# Fitting a nanobody to an HPP family protein

A binder for this site has to reconcile two kinds of chemistry. The helices and loops of the target, an HPP family protein from Eubacteriales, present aromatic and aliphatic groups that favor burial, alongside charges and amides that need a partner once water is displaced. The binder is a 117-residue nanobody. Every structure and binding outcome here comes from computation, not measurement.

Target: MKIKNLMNKPAVSFTEEDLVVNALSKMDQHKINGAPVINKDNEVVGMIVKADIYRFLTSDGHTEEYPLNLVMSKNVITANPEEDIKDVALRLRQNNIIALPITENNKLIGFISIEDILDYLIS

Starting nanobody: QVQLQESGGGLVQAGGSLRLSCKASGITVSEYAMTWYRQAPGKERELVALINTDGKLYTVDSVKGRFTISRDNVQNTVYLEMNNLKPEDTAVYYCNAIDTDTYYNYWGQGTQVTVSS

Here is the predicted structure of the unmutated complex.
């Protein structure tokens, strides 16, 4: 199974200038724990997850009014749409992450979670 | 099965106090980032307070000085002490646990807090 046949269109993405408060609200609304951060050219420049936000907020002097580029992970683990679902599942497990962006030529084209893979396998 | 059970909500007059409890089973609260969120009618769910695995705290500005989050590892329970309550604090309050290593999270069913003027 190629990842392109299972991936979702990204429900949620952010820009580097979006605020932490807006990211938390939108992730809760969509029932997700992380989302890609993109630039104006739709290139993935970061990944923001609730755990990183909570670590940021519990550090001295930080509030929810900070932009995401100060909180996000810049080392984003991604997958190509032509990759096999087993290879992507292994990448999620090996990197201890629950979701990753699907990119082609560094452009965001999709998103997949461990839950998406599990739902396919048990269907 | 992981369960988060909120309790301690109710009707209180402005200026009053309540203590919310979130009793966890199936997880150890000290291993999770534990948070309280609230949702007022017609509004988005918003963060209120959090206690991270290392015990560090965050409280949003609108409740800072009035609300205190704490954790009892023996009882496996997280609390929200709410003092000097205002009508704008009226909401359903939710307990949430997120695993900082795996990013899985769990939600409680919520407890209603109603503050009358």
């Amino acid at each position: 199974m190629k990842i392109k046949n299972l991936m979702n269109k990204p429900a949620v993405s952010f820009t580097e200038e979006d605020l932490v408060v807006n990211a938390l609200s939108k992730m809760d609304q969509h029932k997700i724990n992380g989302a890609p951060v993109i630039n104006k050219d739709n290139e993935v420049v970061g990944m923001i997850v609730k755990a990183d936000i909570y670590r940021f907020l519990t550090s001295d002097g930080h509030t929810e009014e900070y932009p995401l580029n100060l909180v996000m992970s810049k080392n984003v683990i991604t997958a190509n749409p032509e990759e096999d679902i087993k290879d992507v599942a292994l990448r999620l497990r090996q990197n201890n992450i629950i979701a990753l962006p699907i990119t082609e030529n560094n452009k965001l084209i999709g998103f997949i979670s461990i839950e998406d893979i599990l739902d396919y396998l048990i269907s | 099965q992981v369960q988060l059970q909120e309790s301690g909500g109710g009707l209180v007059q402005a200026g009053g106090s309540l203590r919310l409890s979130c009793k966890a089973s199936g997880i150890t609260v000290s291993e999770y980032a534990m948070t309280w969120y609230r949702q007022a009618p017609g509004k988005e769910r918003e963060l209120v307070a959090l206690i991270n695995t290392d015990g560090k705290l965050y409280t949003v500005d609108s409740v800072k000085g009035r609300f205190t989050i704490s954790r009892d590892n023996v009882q496996n329970t997280v609390y929200l002490e709410m003092n000097n309550l205002k009508p704008e604090d009226t909401a359903v309050y939710y307990c949430n646990a997120i695993d900082t290593d795996t990013y899985y999270n769990y939600w409680g069913q919520g407890t209603q807090v109603t503050v009358s003027s």

Numbering runs sequentially along each chain, without an antibody scheme. All edits are in the binder, and each variant is compared with the template, the best design so far.

## T35V

The CDR1 edit T35V is predicted to leave binding about as it is. Threonine packs against target Y54, and valine, nearly the same shape, does likewise, which suggests the hydroxyl is dispensable. Binder L47 picks up Y54 while binder Y103 loses target I97. The template keeps T35.

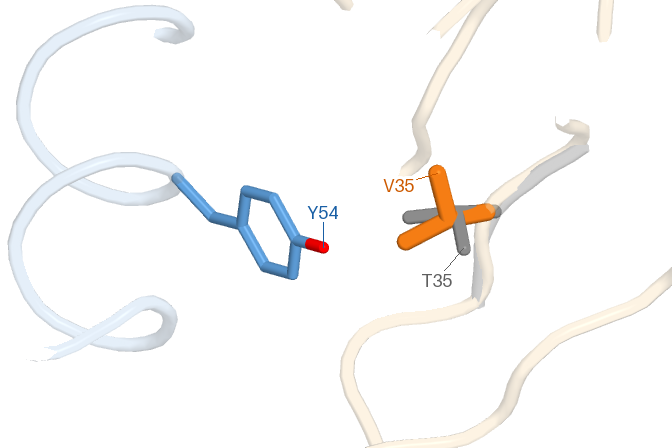
T35V beside target Y54, with the old side chain in gray, the new one in orange and target residues in blue. These views use one predicted model apiece and draw its polar contacts as dashes; the description keeps to bonds found in a majority of the models.

## K56S

Think of K56S as a predicted downgrade. In CDR2, lysine rests against target T58, presumably through its methylene groups. Serine may be too short to do so, although the variant docks too uncertainly to tell. K56 stays.

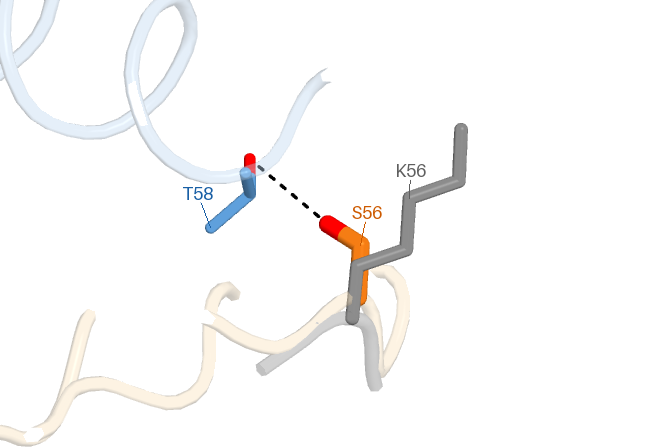
K56S near target T58.

## Y58W + N105Q

The computed effect of Y58W + N105Q on binding is detrimental. Binder Y58, in CDR2, lies against target L57 and E64, while binder N105, in CDR3, hydrogen-bonds to target N33. Both replacements are larger, but with no reliable model of the complex I cannot blame either one. Neither is kept.

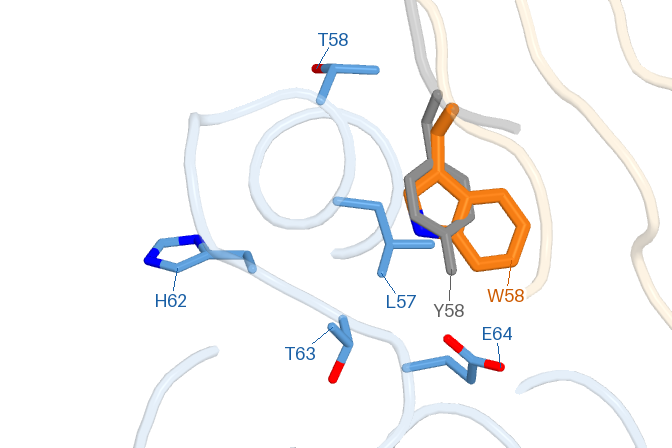
Y58W among target L57, T58, H62, T63 and E64.

## T35N

T35N in CDR1 weakens predicted binding and is dropped. No trustworthy pose emerges. Since valine is tolerated here, I infer that target Y54 prefers a compact, methyl-bearing neighbor to a polar amide.

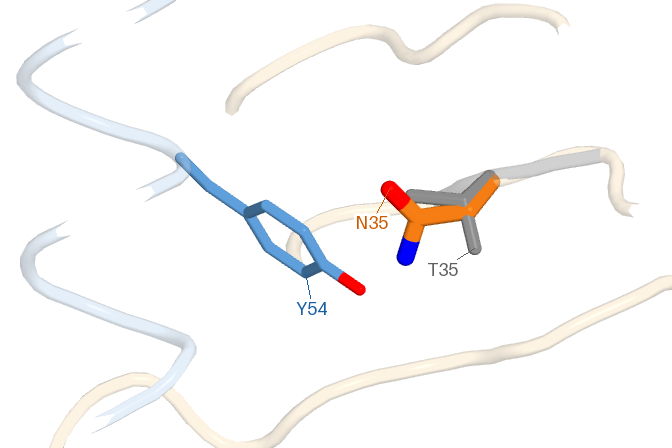
T35N beside target Y54, with the variant laid onto the earlier design's pose.

## N52S

N52S counts as a downgrade in the prediction. This CDR2 asparagine hydrogen-bonds to target T58. Serine can also form hydrogen bonds but may lack the reach, a guess that the poorly defined complex cannot confirm. N52 remains.

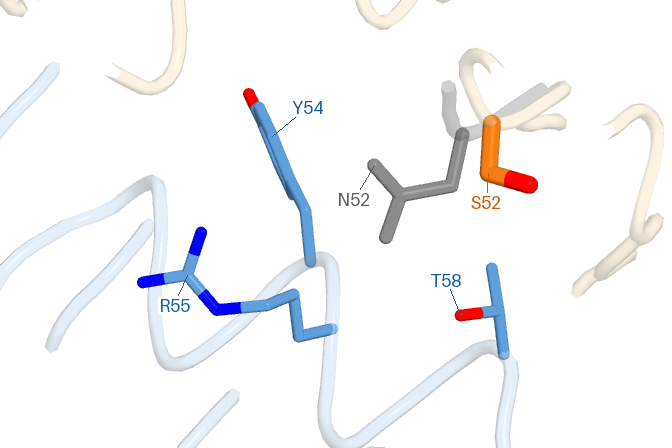
N52S near target Y54, R55 and T58.

## L50P

The modelled effect of L50P is strongly detrimental. This CDR2 leucine sits against target Y54, L57 and T58, along one helix face. Proline offers less reach and no backbone NH, so it probably disturbs both the packing and the binder's own strand. The variant finds no convincing placement and is discarded.

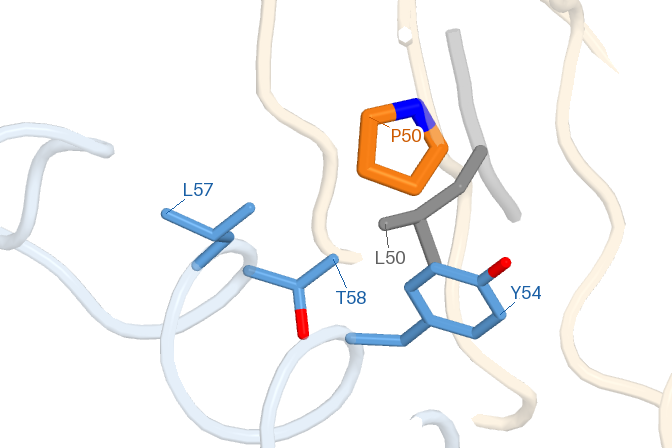
L50P facing target Y54, L57 and T58.

## T102Q

The CDR3 edit T102Q strengthens predicted binding. Threonine only grazes target N96 and I98. Glutamine packs against target N33, K50, A51 and I98 and hydrogen-bonds to the K50 backbone, while its own backbone bonds to N33. A longer side chain with a polar tip seems to suit this partly polar patch.

The neighbors adjust. Binder Y103 gives up its bond to target N33 and its contact with V49 but reaches I114. Binder T100 leaves target A51, and binder Y58 gains target T63. This variant becomes the template.

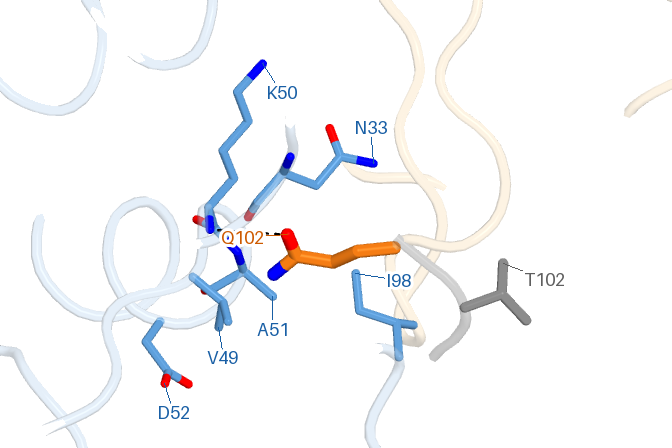
T102Q among target N33, V49, K50, A51 and I98, with the old binder laid onto the new pose.

## Y58W + I98L

Think of Y58W + I98L as an expected upgrade. Tryptophan keeps tyrosine's contacts with target L57, T58 and E64, loses T63, and adds a hydrogen bond to the H62 backbone, plausibly through its indole NH. In CDR3, leucine keeps isoleucine's packing on target K50 and Y54 but loses N33. Binder L50 also slips off target L57, and binder Q102 stops packing on target N33 and K50.

The credit cannot be divided, and both edits enter the template. In hindsight N105Q looks the likelier problem in the earlier pair, though the background differs.

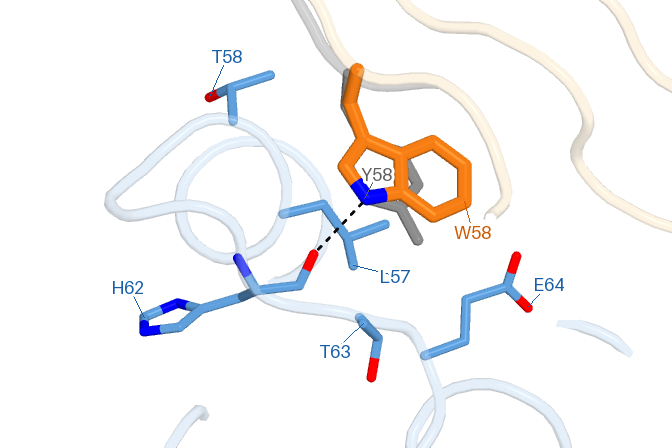
Y58W against target L57, T58, H62, T63 and E64.

## L57I + Y103R

The predicted effect of L57I + Y103R is roughly neutral. Binder position 57, in CDR2, only brushes target T58 with either isomer. In CDR3, arginine packs on target I98 as tyrosine does, so that contact apparently needs no aromatic ring. The template is unchanged.

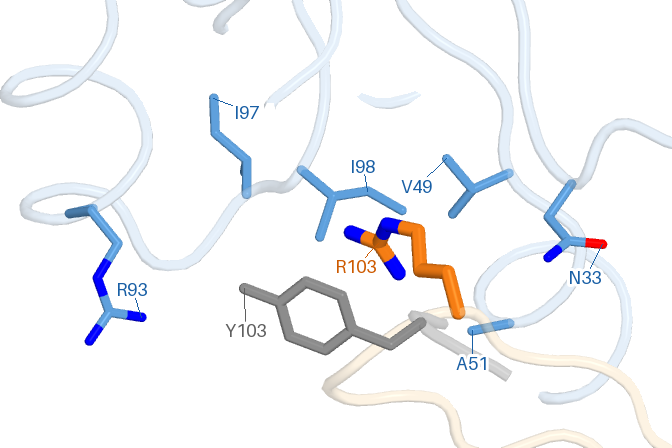
Y103R near target N33, V49, A51, I97 and I98.

## L50E

L50E in CDR2 greatly weakens modelled binding. Leucine covers target Y54 and T58 in the template, and glutamate would put a charge against that uncharged surface. The complex is too uncertain to inspect, but together with proline this argues for a sizeable hydrophobic side chain. L50 stays.

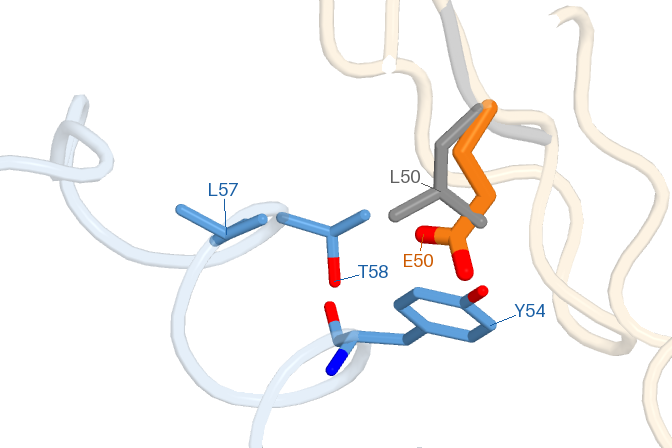
L50E facing target Y54, L57 and T58, with the variant laid onto the earlier design's pose.

## W58L

W58L amounts to a large predicted downgrade and is rejected. Binder W58 spans target L57, T58 and E64 and bonds to the H62 backbone. Leucine has neither the broad face nor a side-chain donor, and no dependable pose results. Hydrophobicity alone seems insufficient here.

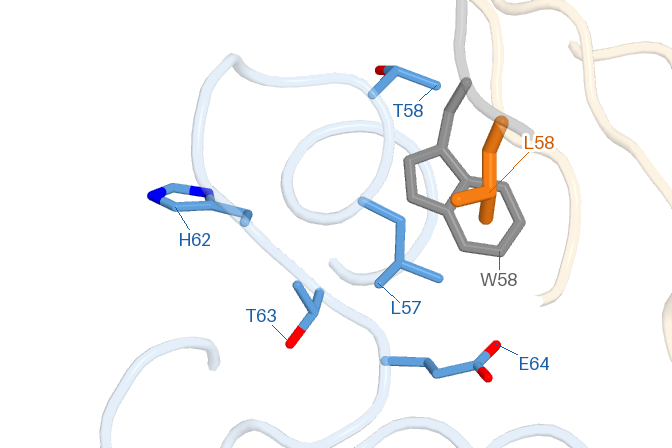
W58L near target L57, T58, H62, T63 and E64.

## W58F

The computed effect of W58F is unfavorable. Phenylalanine retains the packing on target L57, T58 and E64, and even adds T63, but the bond to the H62 backbone disappears. That points to the indole NH as useful, although ring size changes too. W58 stays.

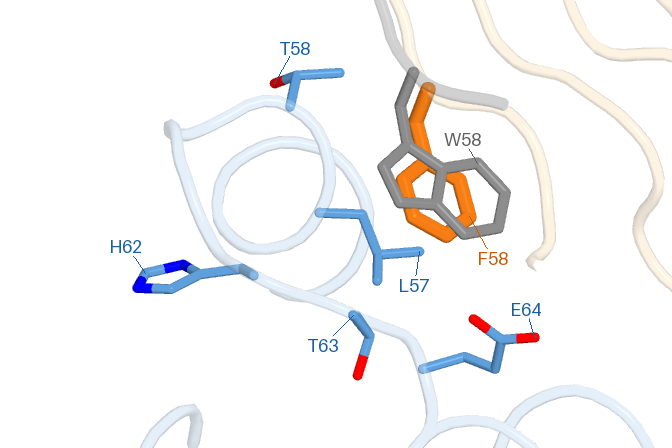
W58F against target L57, T58, H62, T63 and E64.

## W58M

The CDR2 edit W58M weakens predicted binding and is set aside. Methionine holds target L57 and T58 but loses E64 and the H62 bond. Elsewhere, binder L98 gains target A51 and binder L47 loses target L24. Methionine's length and flexibility may explain why it fares less badly than leucine, yet it appears unable to bridge helix and loop as tryptophan does.

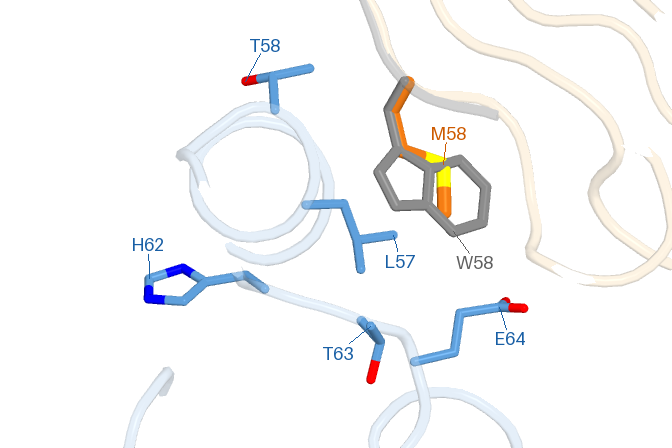
W58M near target L57, T58, H62, T63 and E64.

## Q102I

Think of Q102I as a downgrade to modelled binding. In this template, glutamine packs on target V49 and A51 and hydrogen-bonds to N33 and the K50 backbone. Isoleucine loses all of this and merely skims target I98, though binder L98 and Y103 gain target A51. Like threonine, it is β-branched and shorter than glutamine, which may be why neither engages. Q102 remains.

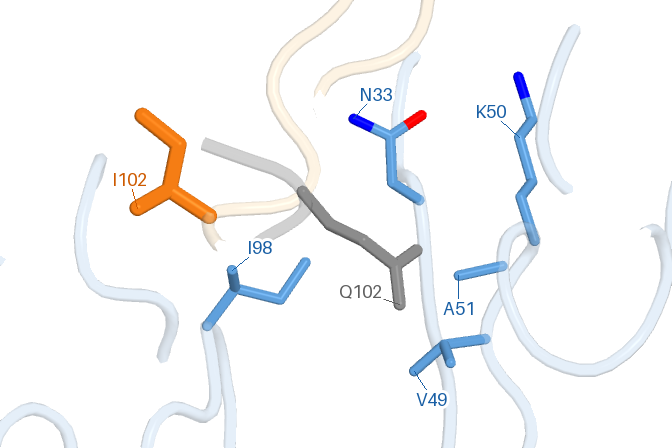
Q102I near target N33, V49, K50, A51 and I98.

## N96E

The predicted effect of N96E is favorable. At the base of CDR3, asparagine makes no lasting contact with the target. Glutamate forms a salt bridge with target K50, and both packs against and hydrogen-bonds to Y54. Unlike at binder position 50, a carboxylate here finds a countercharge, which probably pays for its desolvation.

Binder L50 regains target L57, binder L98 and Y103 gain target A51, and binder A33 leaves target Y54. The variant becomes the template.

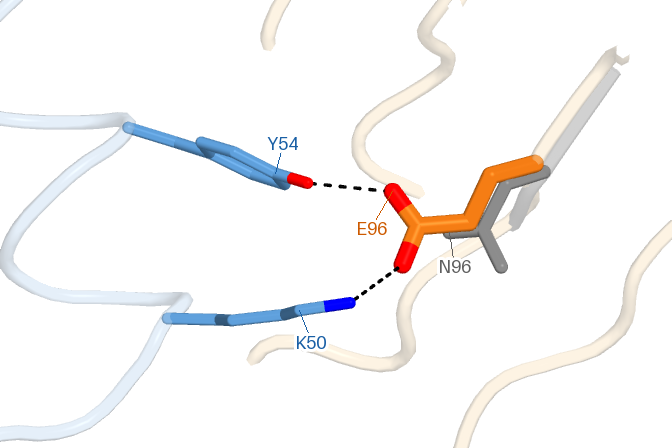
N96E beside target K50 and Y54.

## K56R + Y103W

K56R + Y103W, in CDR2 and CDR3, is expected to leave binding essentially unchanged. Arginine leans on target T58 as lysine does, consistent with a need for length there. Tryptophan keeps the backbone bond to target N33 and the packing on I98, trading A51 for M47 and V49, while binder L50 loses target L57. The pair is not carried forward.

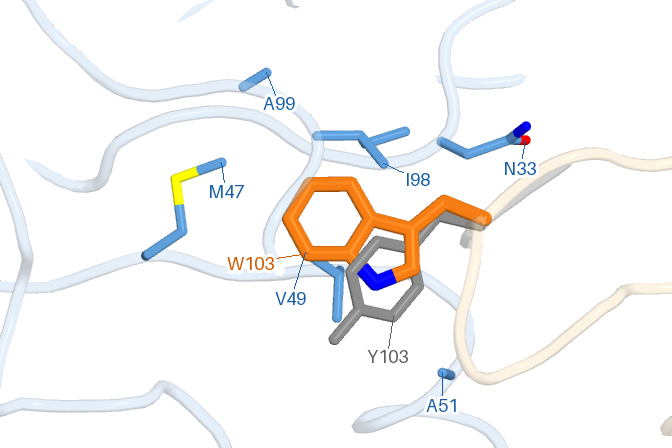
Y103W among target N33, M47, V49, A51 and I98.

## What this target wants

The best design carries Y58W + N96E + I98L + T102Q. It is predicted to bind far better than the starting nanobody, with a confidently modelled interface.

Final nanobody: QVQLQESGGGLVQAGGSLRLSCKASGITVSEYAMTWYRQAPGKERELVALINTDGKLWTVDSVKGRFTISRDNVQNTVYLEMNNLKPEDTAVYYCEALDTDQYYNYWGQGTQVTVSS

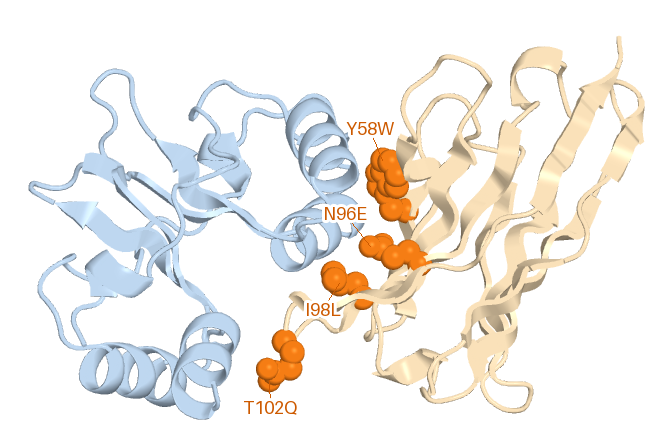
The final complex, with the target in pale blue, the binder in pale orange and side chains that differ from the start as orange spheres.

The predictions favor surrounding target Y54. Binder T35, L47, L50 and L98 pack against it, Y37 hydrogen-bonds to it, and E96 does both while pairing with target K50. Binder position 50 does best with leucine, and position 35 accepts threonine or valine.

Around target T58 and the following loop, they favor tryptophan at binder position 58, a long side chain at 56, and asparagine over serine at 52. In CDR3, glutamine at 102 beats threonine and isoleucine, although it shows no steady contact in the final model, so its role there is uncertain. Binder position 103 appears to tolerate different large side chains beside target I98, and N105 bonds to target N33. In the framework, binder R45 pairs with target D28 and binder E44 bonds to target S25 and Q29, though neither position is varied.

The predictions disfavor proline or glutamate at binder position 50, asparagine at 35, serine at 52 or 56, and trading the tryptophan at 58 for a smaller hydrophobic residue. Polar groups fare best where the target offers them a partner.